User: How does this starting antibody Fv sit on its target, the SSB domain of Mycobacterium tuberculosis single-stranded DNA-binding protein?

Target: MAGDTTITIVGNLTADPELRFTPSGAAVANFTVASTPRIYDRQTGEWKDGEALFLRCNIWREAAENVAESLTRGARVIVSGRLKQRSFETREGEKRTVIEVEVDEIGPSL

Starting design: VH: QVQLVQSGAEVKKPGSSVKVSCKASGGSISDNEISWVRQAPGQGLEYLGWIDLESGETKYNEKFKGRVTITADKSTSTAYMELSSLRSEDTAVYYCARDNGDNPELWGLPYWGQGTMVTVSS VL: DVVMTQSPLSLPVTLGQPASISCRSSQSLYHHLIGNLLYWFQQRPGQSPRRLIYKASNRTSGVPDRFSGSGSGTDFTLKISRVEAEDVGVYYCMQLRQAPITFGQGTKLEIK

A model of the two together, with the target as the first chain:
Amino acid sequence: MAGDTTITIVGNLTADPELRFTPSGAAVANFTVASTPRIYDRQTGEWKDGEALFLRCNIWREAAENVAESLTRGARVIVSGRLKQRSFETREGEKRTVIEVEVDEIGPSL
Amino acid sequence: QVQLVQSGAEVKKPGSSVKVSCKASGGSISDNEISWVRQAPGQGLEYLGWIDLESGETKYNEKFKGRVTITADKSTSTAYMELSSLRSEDTAVYYCARDNGDNPELWGLPYWGQGTMVTVSS
Amino acid sequence: DVVMTQSPLSLPVTLGQPASISCRSSQSLYHHLIGNLLYWFQQRPGQSPRRLIYKASNRTSGVPDRFSGSGSGTDFTLKISRVEAEDVGVYYCMQLRQAPITFGQGTKLEIK
Repeated sequence: MAGDTTITIVGNLTADPELRFTPSGAAVANFTVASTPRIYDRQTGEWKDGEALFLRCNIWREAAENVAESLTRGARVIVSGRLKQRSFETREGEKRTVIEVEVDEIGPSL
Repeated sequence: QVQLVQSGAEVKKPGSSVKVSCKASGGSISDNEISWVRQAPGQGLEYLGWIDLESGETKYNEKFKGRVTITADKSTSTAYMELSSLRSEDTAVYYCARDNGDNPELWGLPYWGQGTMVTVSS
Repeated sequence: DVVMTQSPLSLPVTLGQPASISCRSSQSLYHHLIGNLLYWFQQRPGQSPRRLIYKASNRTSGVPDRFSGSGSGTDFTLKISRVEAEDVGVYYCMQLRQAPITFGQGTKLEIK
């Protein structure tokens, strides 16, 4: 879609992908990628891990089944997709907003 | 807890149409998918169709193709089901039901609305 | 469409006795990455359906342990180990393996 915010991330799966079929018959796989940036520590002169970024990813149809078949917890991947904002209401009635990735392409990072 | 609240009962004449609403609230889920299922008096459950509230994508049971239209309003978390060219055999309770994509226990229609009785009579 | 056939359609049971409901599908509901895409619902009189069992054998949270599901492929069973008065209602199986989703005809459970 024109106007979508695209993103490319490299990181590791935090758990095995979850595969399901919707009532429409489409396959979808859900997984989370942890991306840990490397940052320079001026005091030590060394590179160190920054805080991990966790992004929930959704992938559809044939690619969803392929992901569930081939990737497991800890797999290192390159993900390209579109950021989507979703809103929901918590049990306490609070409105929350999350950012997810609708995946266009995924592959192992070797 | 996820709650699905449906609009009130309707009485309709043959040949008209009906639009039933289903408002989703509560829960910790990020995905909103709504299925519509009906139940004629004394009968079993019959699937009508499905919508993804985020994308607006729909899929219909072919039995109802051309008569059922499912729409959504993301800003209010509300799905709508409209059935046209009503016949007496369309008299039924109409339910909305919801999946939640975060947990396998939440797949397979764990949440149902209270139902909306639609009566078609002349 | 996948045809779901329940047996029996009417099930009178003495309070405190076990009950068993069969569901057969016209094709396999098994998926090698997911398991059996078979679900059981209870509908008490005047109420909406309530899911009891997901993926053939897993109880939904809050469902009493007297309910259990078993089976694989095309043959599935819901069992109630000791029927209570609150168990009166109609029980449905549902498949999610192949669109459109389809339900069994229902089994009406009554106390004798």

Advisor: All structures and changes in binding here are computed predictions, not measurements. Numbering is sequential along each chain; antibody residues are marked heavy or light, and unmarked residues are the target's.

Light CDR1 covers Leu19 through Phe21 and reaches the helix bearing Glu65 and Glu69. Both chains surround Pro23. Heavy Glu33, heavy Glu57 and heavy Asp102 form salt bridges with Arg20, Arg61 and Arg56, respectively.

User: Is combining heavy Ile29 to Pro, heavy Leu53 to Ile and heavy Asp102 to Leu likely to hurt the interaction?

Advisor: No, predicted binding stays about the same, so the start remains the running best. Heavy Pro29 rests against Phe88 and Val98, while heavy Leu102 trades the salt bridge for packing against Asn30 and Arg56. Heavy position 53 makes no lasting contact either way. Gains and losses may cancel.

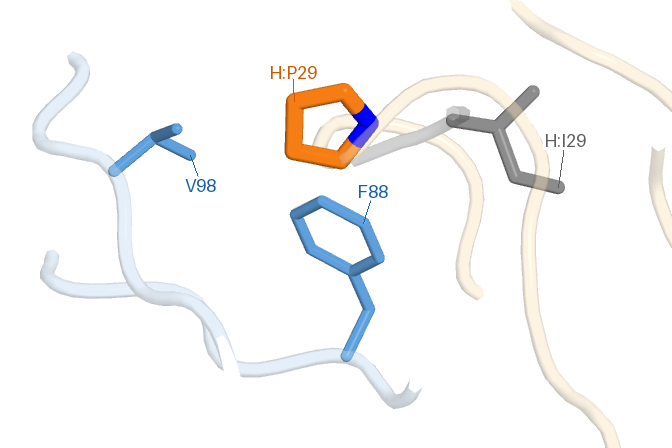
Heavy Ile29 to Pro near Phe88 and Val98, with the old side chain gray, the new orange and target residues blue. Throughout, dashed lines are the polar contacts of just the one model drawn; the description keeps to bonds found in a majority of the models.

User: Claim: the heavy Glu54 to Asp mutant is predicted to bind better than the running best. Agree or disagree?

Advisor: Disagree; it is predicted to be about equal. Glutamate lies against Arg86, and the shorter aspartate forms salt bridges with Lys84 and Arg86. The cost of stripping water from these charges may offset their attraction.

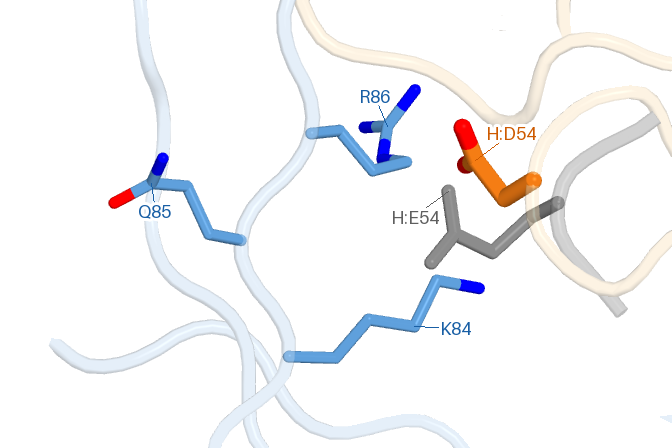
Heavy Glu54 to Asp beside Lys84, Gln85 and Arg86.

User: Is weaker binding predicted for heavy Glu54 to His?

Advisor: No, comparable binding is expected. Histidine leaves Arg86 to touch Lys84 and hydrogen-bond with Glu102, suggesting this position does not require an acid.

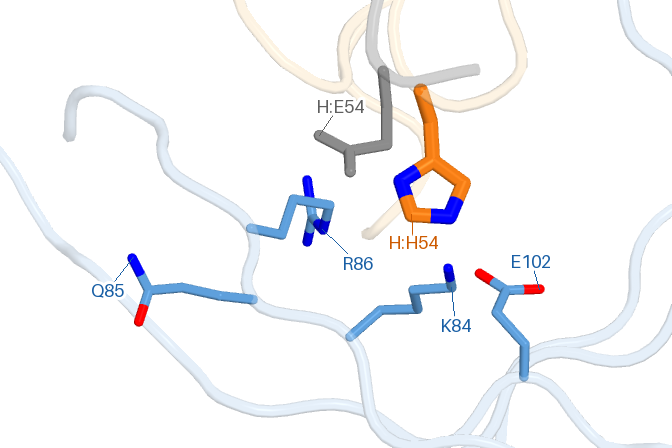
Heavy Glu54 to His near Lys84, Arg86 and Glu102.

User: Is heavy Asn100 to Asp likely to hurt?

Advisor: No, it is predicted to help, and this mutant becomes the running best. Neither side chain at this CDR3 position steadily touches the target, so direct contacts don't explain the gain. The charge might favor a useful loop shape or complement the target's arginines from a distance.

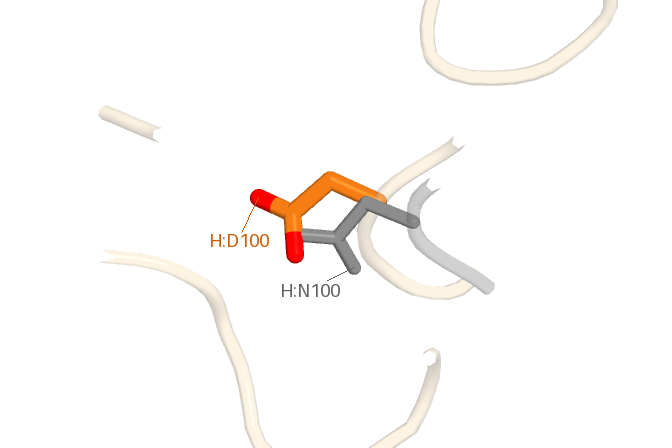
Heavy Asn100 to Asp, with no target residue close enough to draw.

User: Claim: heavy Asp102 to Leu improves on the running best. Agree or disagree?

Advisor: Disagree; predicted binding is worse. Aspartate touches Asn30 and pairs its charge with Arg56. Leucine lies against Phe88 and Val98, holding Arg56 through a backbone hydrogen bond, while heavy Ile29 loses contacts. In this setting, the new packing apparently fails to repay those losses.

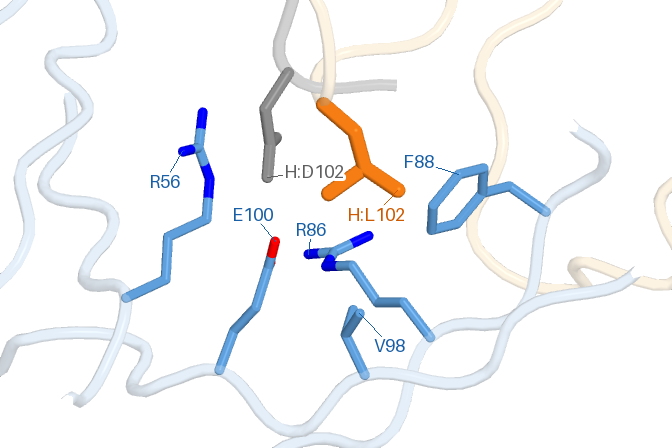
Heavy Asp102 to Leu near Arg56, Phe88 and Val98, with the old binder laid onto the new pose.

User: Would the light Leu37 to Trp mutant be expected to bind less well?

Advisor: Yes, far weaker binding is predicted. This CDR1 leucine sits against Phe21, and the mutant cannot be placed reliably on the target. The bulky indole may crowd a snug hydrophobic contact.

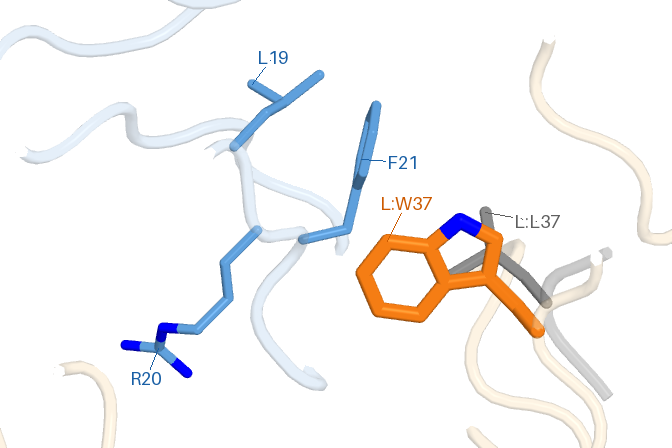
Light Leu37 to Trp beside Leu19, Arg20 and Phe21.

User: Is heavy Ile29 to Ala likely to weaken the interaction?

Advisor: No, little change is predicted. In the running best, this CDR1 isoleucine touches Arg56, Phe88, Val98 and Glu100, and its backbone hydrogen-bonds to Arg86. Alanine keeps only Phe88 and Val98, but heavy Ser30 gains a hydrogen bond to Arg56, perhaps compensating.

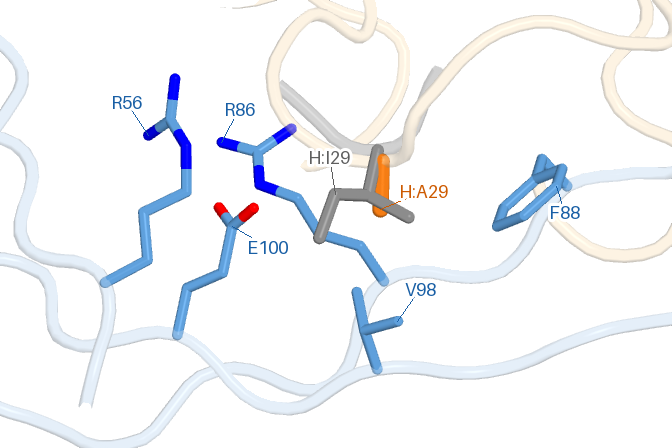
Heavy Ile29 to Ala among Arg56, Arg86, Phe88 and Val98.

User: Claim: heavy Pro104 to Lys is expected to make a better binder. Agree or disagree?

Advisor: Disagree; computed binding is about equal. Packing against Glu18 becomes a salt bridge, but heavy Ile29 loses its hold on Arg56, Arg86 and Val98. The CDR3 gain may be spent elsewhere.

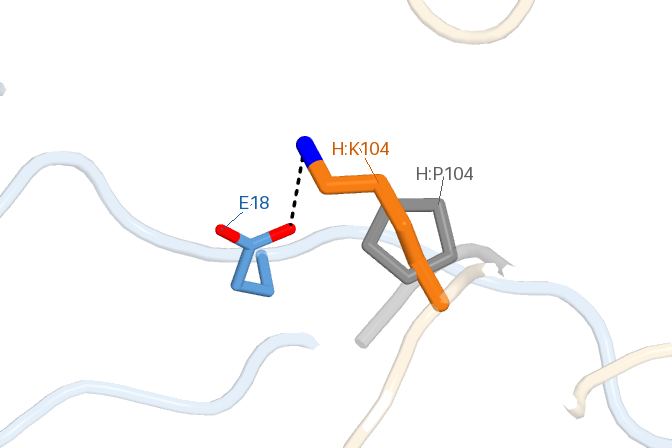
Heavy Pro104 to Lys beside Glu18.

User: Would weaker binding be expected from heavy Asp31 to Glu?

Advisor: Yes, slightly weaker binding is predicted. Aspartate only grazes Arg86. The longer glutamate reaches a salt bridge with Lys84 but also approaches Glu102. That repulsion, along with lost heavy Ile29 contacts, may outweigh the bridge.

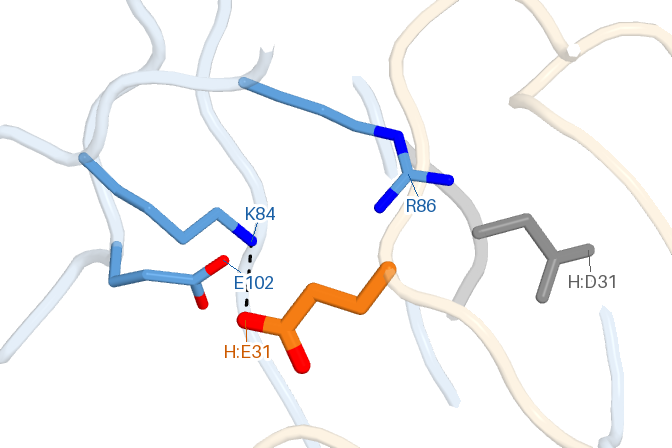
Heavy Asp31 to Glu near Lys84, Arg86 and Glu102, with the old binder superimposed.

User: Is heavy Ile29 to Phe likely to hurt?

Advisor: No, predicted binding holds roughly level. Phenylalanine keeps none of isoleucine's steady contacts, but heavy Ser28 hydrogen-bonds to the Ser87 backbone and heavy Asp31 meets Arg86. Neighbors seem able to take over.

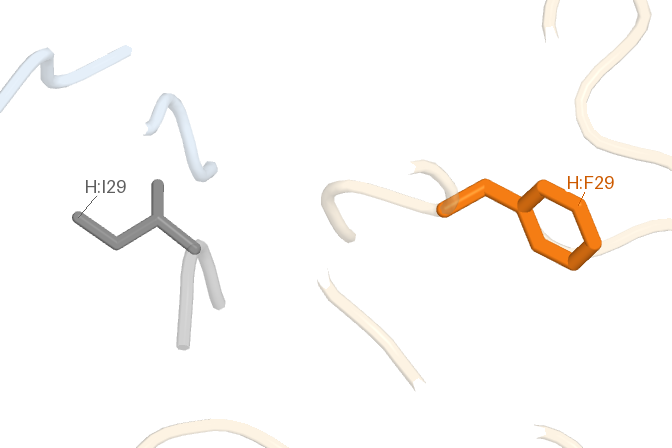
Heavy Ile29 to Phe, with the old binder superimposed and no target residue close enough to draw.

User: Claim: heavy Ile29 to Pro, heavy Asp102 to Leu and light Gln98 to Glu together improve predicted binding. Agree or disagree?

Advisor: Disagree; this mutant is predicted to bind worse. Heavy Pro29 has no stable contact, and heavy Leu102 gives up the Arg56 bridge to lie against Arg86, Phe88 and Val98. Light position 98 has no steady partner before or after. No single edit can be blamed.

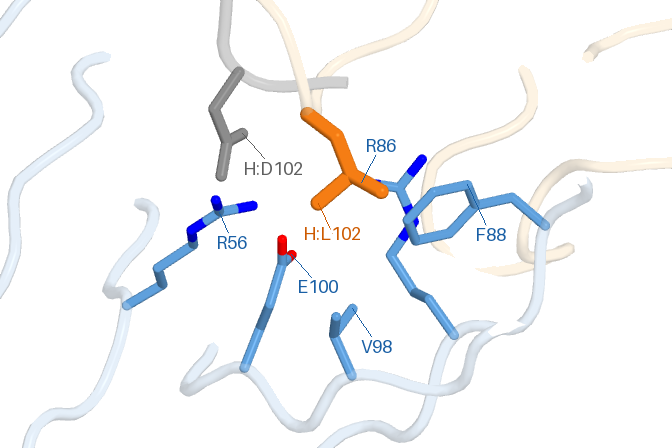
Heavy Asp102 to Leu near Arg56, Arg86, Phe88 and Val98, with the old binder superimposed.

User: Is weaker binding predicted for heavy Ile29 to Pro, heavy Thr58 to Ser and heavy Asn103 to Thr together?

Advisor: No, comparable binding is expected. The antibody shifts, bringing heavy Pro29 against Lys84, Arg86 and Glu100; the other edited positions make no lasting contact. New heavy CDR1 contacts may balance the lost salt bridges to Arg20 and Arg61.

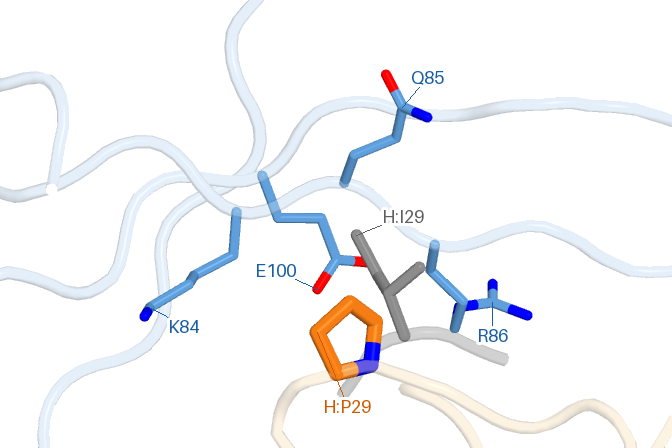
Heavy Ile29 to Pro near Lys84, Arg86 and Glu100, with the old binder superimposed.

User: Is heavy Ile29 to Tyr likely to harm the interaction?

Advisor: No, the modelled interaction is about as strong. Tyrosine retains Arg56, Phe88 and Val98, while the backbone hydrogen bond to Arg86 passes to heavy Ser30. This loop appears to accommodate very different side-chain sizes.

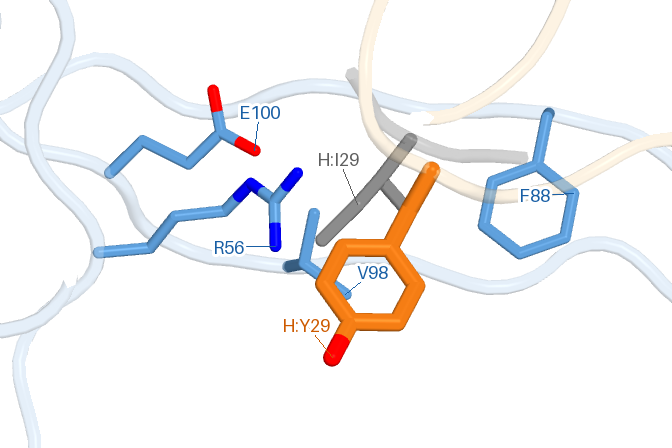
Heavy Ile29 to Tyr among Arg56, Phe88, Val98 and Glu100.

User: Claim: heavy Asn32 to Glu beats the running best. Agree or disagree?

Advisor: Disagree; predicted binding is about equal. Asparagine touches Arg86, yet glutamate finds no steady partner despite its complementary charge. Heavy Asp31 settles against Arg86 instead, possibly covering the loss.

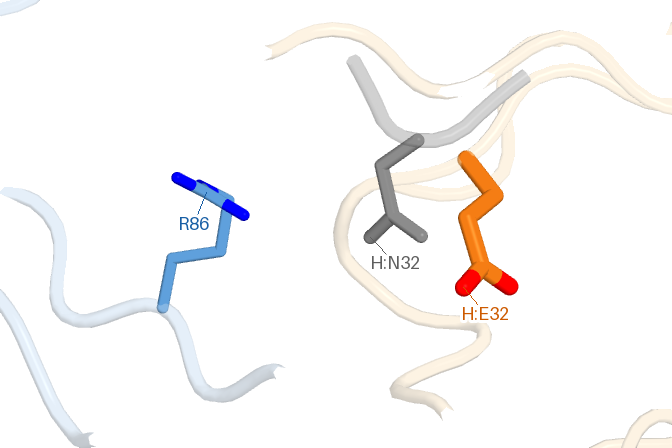
Heavy Asn32 to Glu beside Arg86.

User: Would weaker binding be expected from heavy Ile29 to Pro, heavy Thr58 to Ser and heavy Asp102 to Leu together?

Advisor: No, better binding is predicted, and all three join heavy Asp100 in the running best. The antibody repositions, with heavy Pro29 nestled against Lys84, Gln85, Arg86, Val98 and Glu100. The backbones of heavy Gly26 and heavy Ser28 hydrogen-bond to Arg86. Heavy Leu102 lies against Arg56 without the salt bridge, and heavy Glu33 loses its bridge to Arg20.

Proline's rigid ring may hold CDR1 against these strands, but the credit belongs to the combination. Heavy Ser58 has no steady contact, though both mutants carrying it shift, which suggests an indirect role.

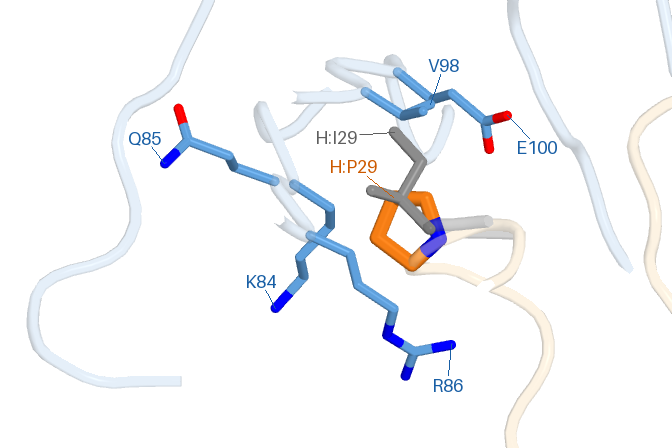
Heavy Ile29 to Pro among Lys84, Gln85, Arg86, Val98 and Glu100, with the old binder superimposed.

User: Is light Arg97 to Leu likely to hurt?

Advisor: No, predicted binding is essentially unchanged. Both side chains at this CDR3 position merely brush Phe21, probably too lightly for added hydrophobicity to matter.

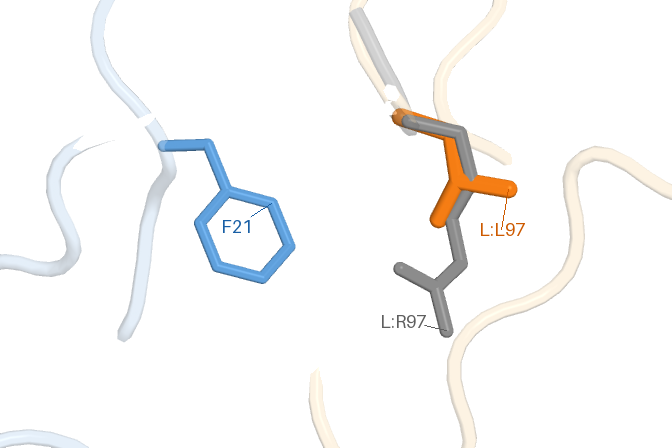
Light Arg97 to Leu beside Phe21.

User: Claim: the heavy Leu106 to Gly mutant is expected to be a better binder. Agree or disagree?

Advisor: Agree; it is predicted to bind better and becomes the running best. Neither residue steadily contacts the target. Nearby, however, heavy Gly101 gains a backbone hydrogen bond to Arg56 and heavy Leu102 reaches Val98, while heavy Pro104 leaves Glu18. Glycine's flexibility may let CDR3 settle more favorably.

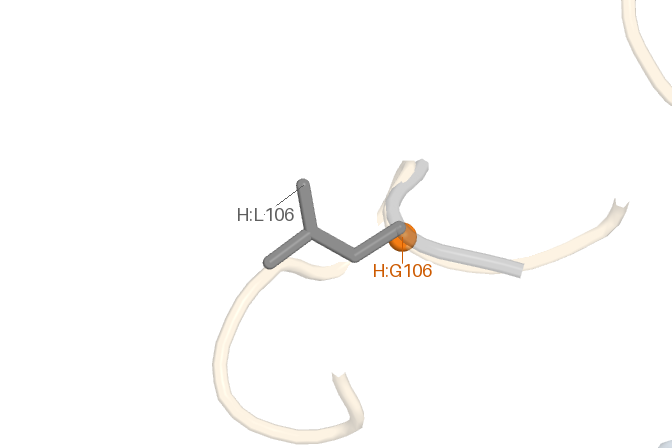
Heavy Leu106 to Gly, with no target residue close enough to draw.

User: Is heavy Ser30 to Gln predicted to weaken binding?

Advisor: No, comparable binding is expected. Serine hydrogen-bonds to Asn58, whereas glutamine extends to bond with Arg20, Asn30 and Glu100. The newly acquired heavy CDR3 contacts with Arg56 and Val98 disappear, perhaps cancelling the benefit.

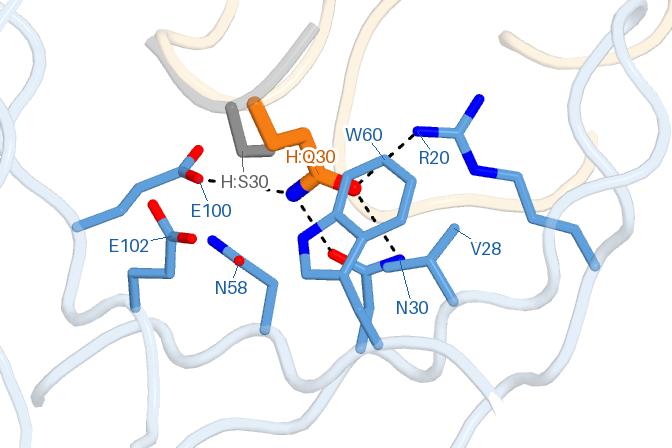
Heavy Ser30 to Gln among Arg20, Asn30, Asn58 and Glu100.

User: Is light His31 to Met likely to hurt the interaction?

Advisor: Yes, it is predicted to hurt. Both residues touch Phe21, but light Leu33 loses Leu19, and those same heavy CDR3 contacts with Arg56 and Val98 go. The flat histidine ring may position the interface better than flexible methionine.

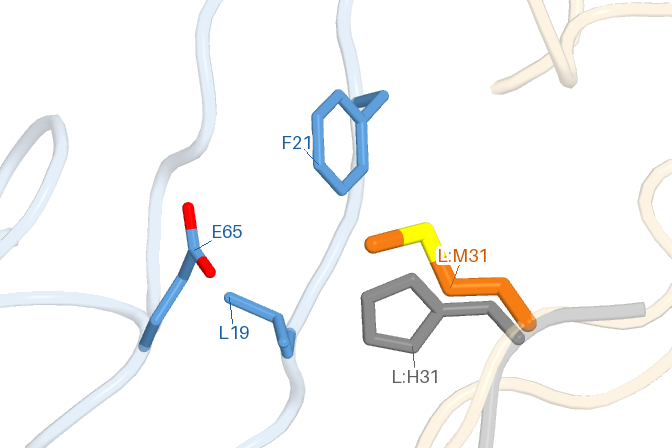
Light His31 to Met near Leu19, Phe21 and Glu65.

User: Which design is best overall, and what does this target want?

Advisor: The best carries five heavy-chain edits: Ile29 to Pro, Thr58 to Ser, Asn100 to Asp, Asp102 to Leu and Leu106 to Gly. It is predicted to bind far better than the start, with a confidently modelled interface.

Final design: VH: QVQLVQSGAEVKKPGSSVKVSCKASGGSPSDNEISWVRQAPGQGLEYLGWIDLESGESKYNEKFKGRVTITADKSTSTAYMELSSLRSEDTAVYYCARDDGLNPEGWGLPYWGQGTMVTVSS VL: DVVMTQSPLSLPVTLGQPASISCRSSQSLYHHLIGNLLYWFQQRPGQSPRRLIYKASNRTSGVPDRFSGSGSGTDFTLKISRVEAEDVGVYYCMQLRQAPITFGQGTKLEIK

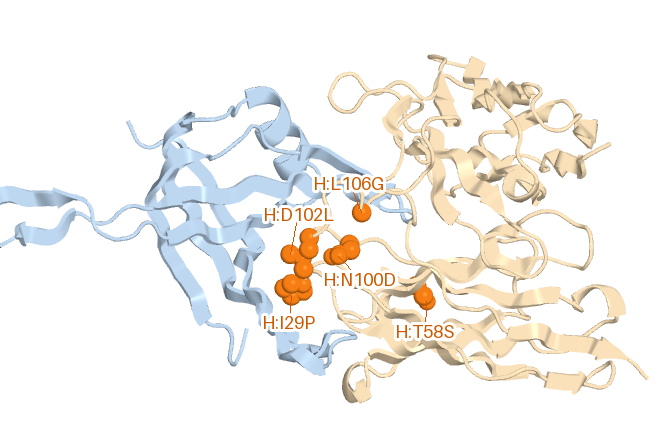
The final complex, with the target pale blue, the binder pale orange and side chains differing from the start as orange spheres.

The predictions favor preserving the close packing over Leu19 through Pro23. Light His31, light Ile34 and light Leu37 meet Phe21, while light Leu96, light Ile101 and heavy Leu109 offer aliphatic side chains to Pro23. Arg20 takes acidic partners, heavy Asp31 and heavy Asp99, alongside the ring of heavy Trp107.

Across the strands bearing Arg56, Arg86 and Val98, they favor backbone hydrogen bonds and packing from heavy Pro29 and heavy Leu102, in combination with heavy Ser58. They also favor aspartate at heavy 100 and glycine at heavy 106, although neither steadily touches the target.

They disfavor tryptophan's bulk at light 37 most strongly, then methionine at light 31 and leucine at heavy 102 without its companion edits, and mildly a longer acid at heavy 31. Extra salt bridges or hydrogen bonds alone do not reliably improve predicted binding, so each is best weighed against the contacts lost elsewhere.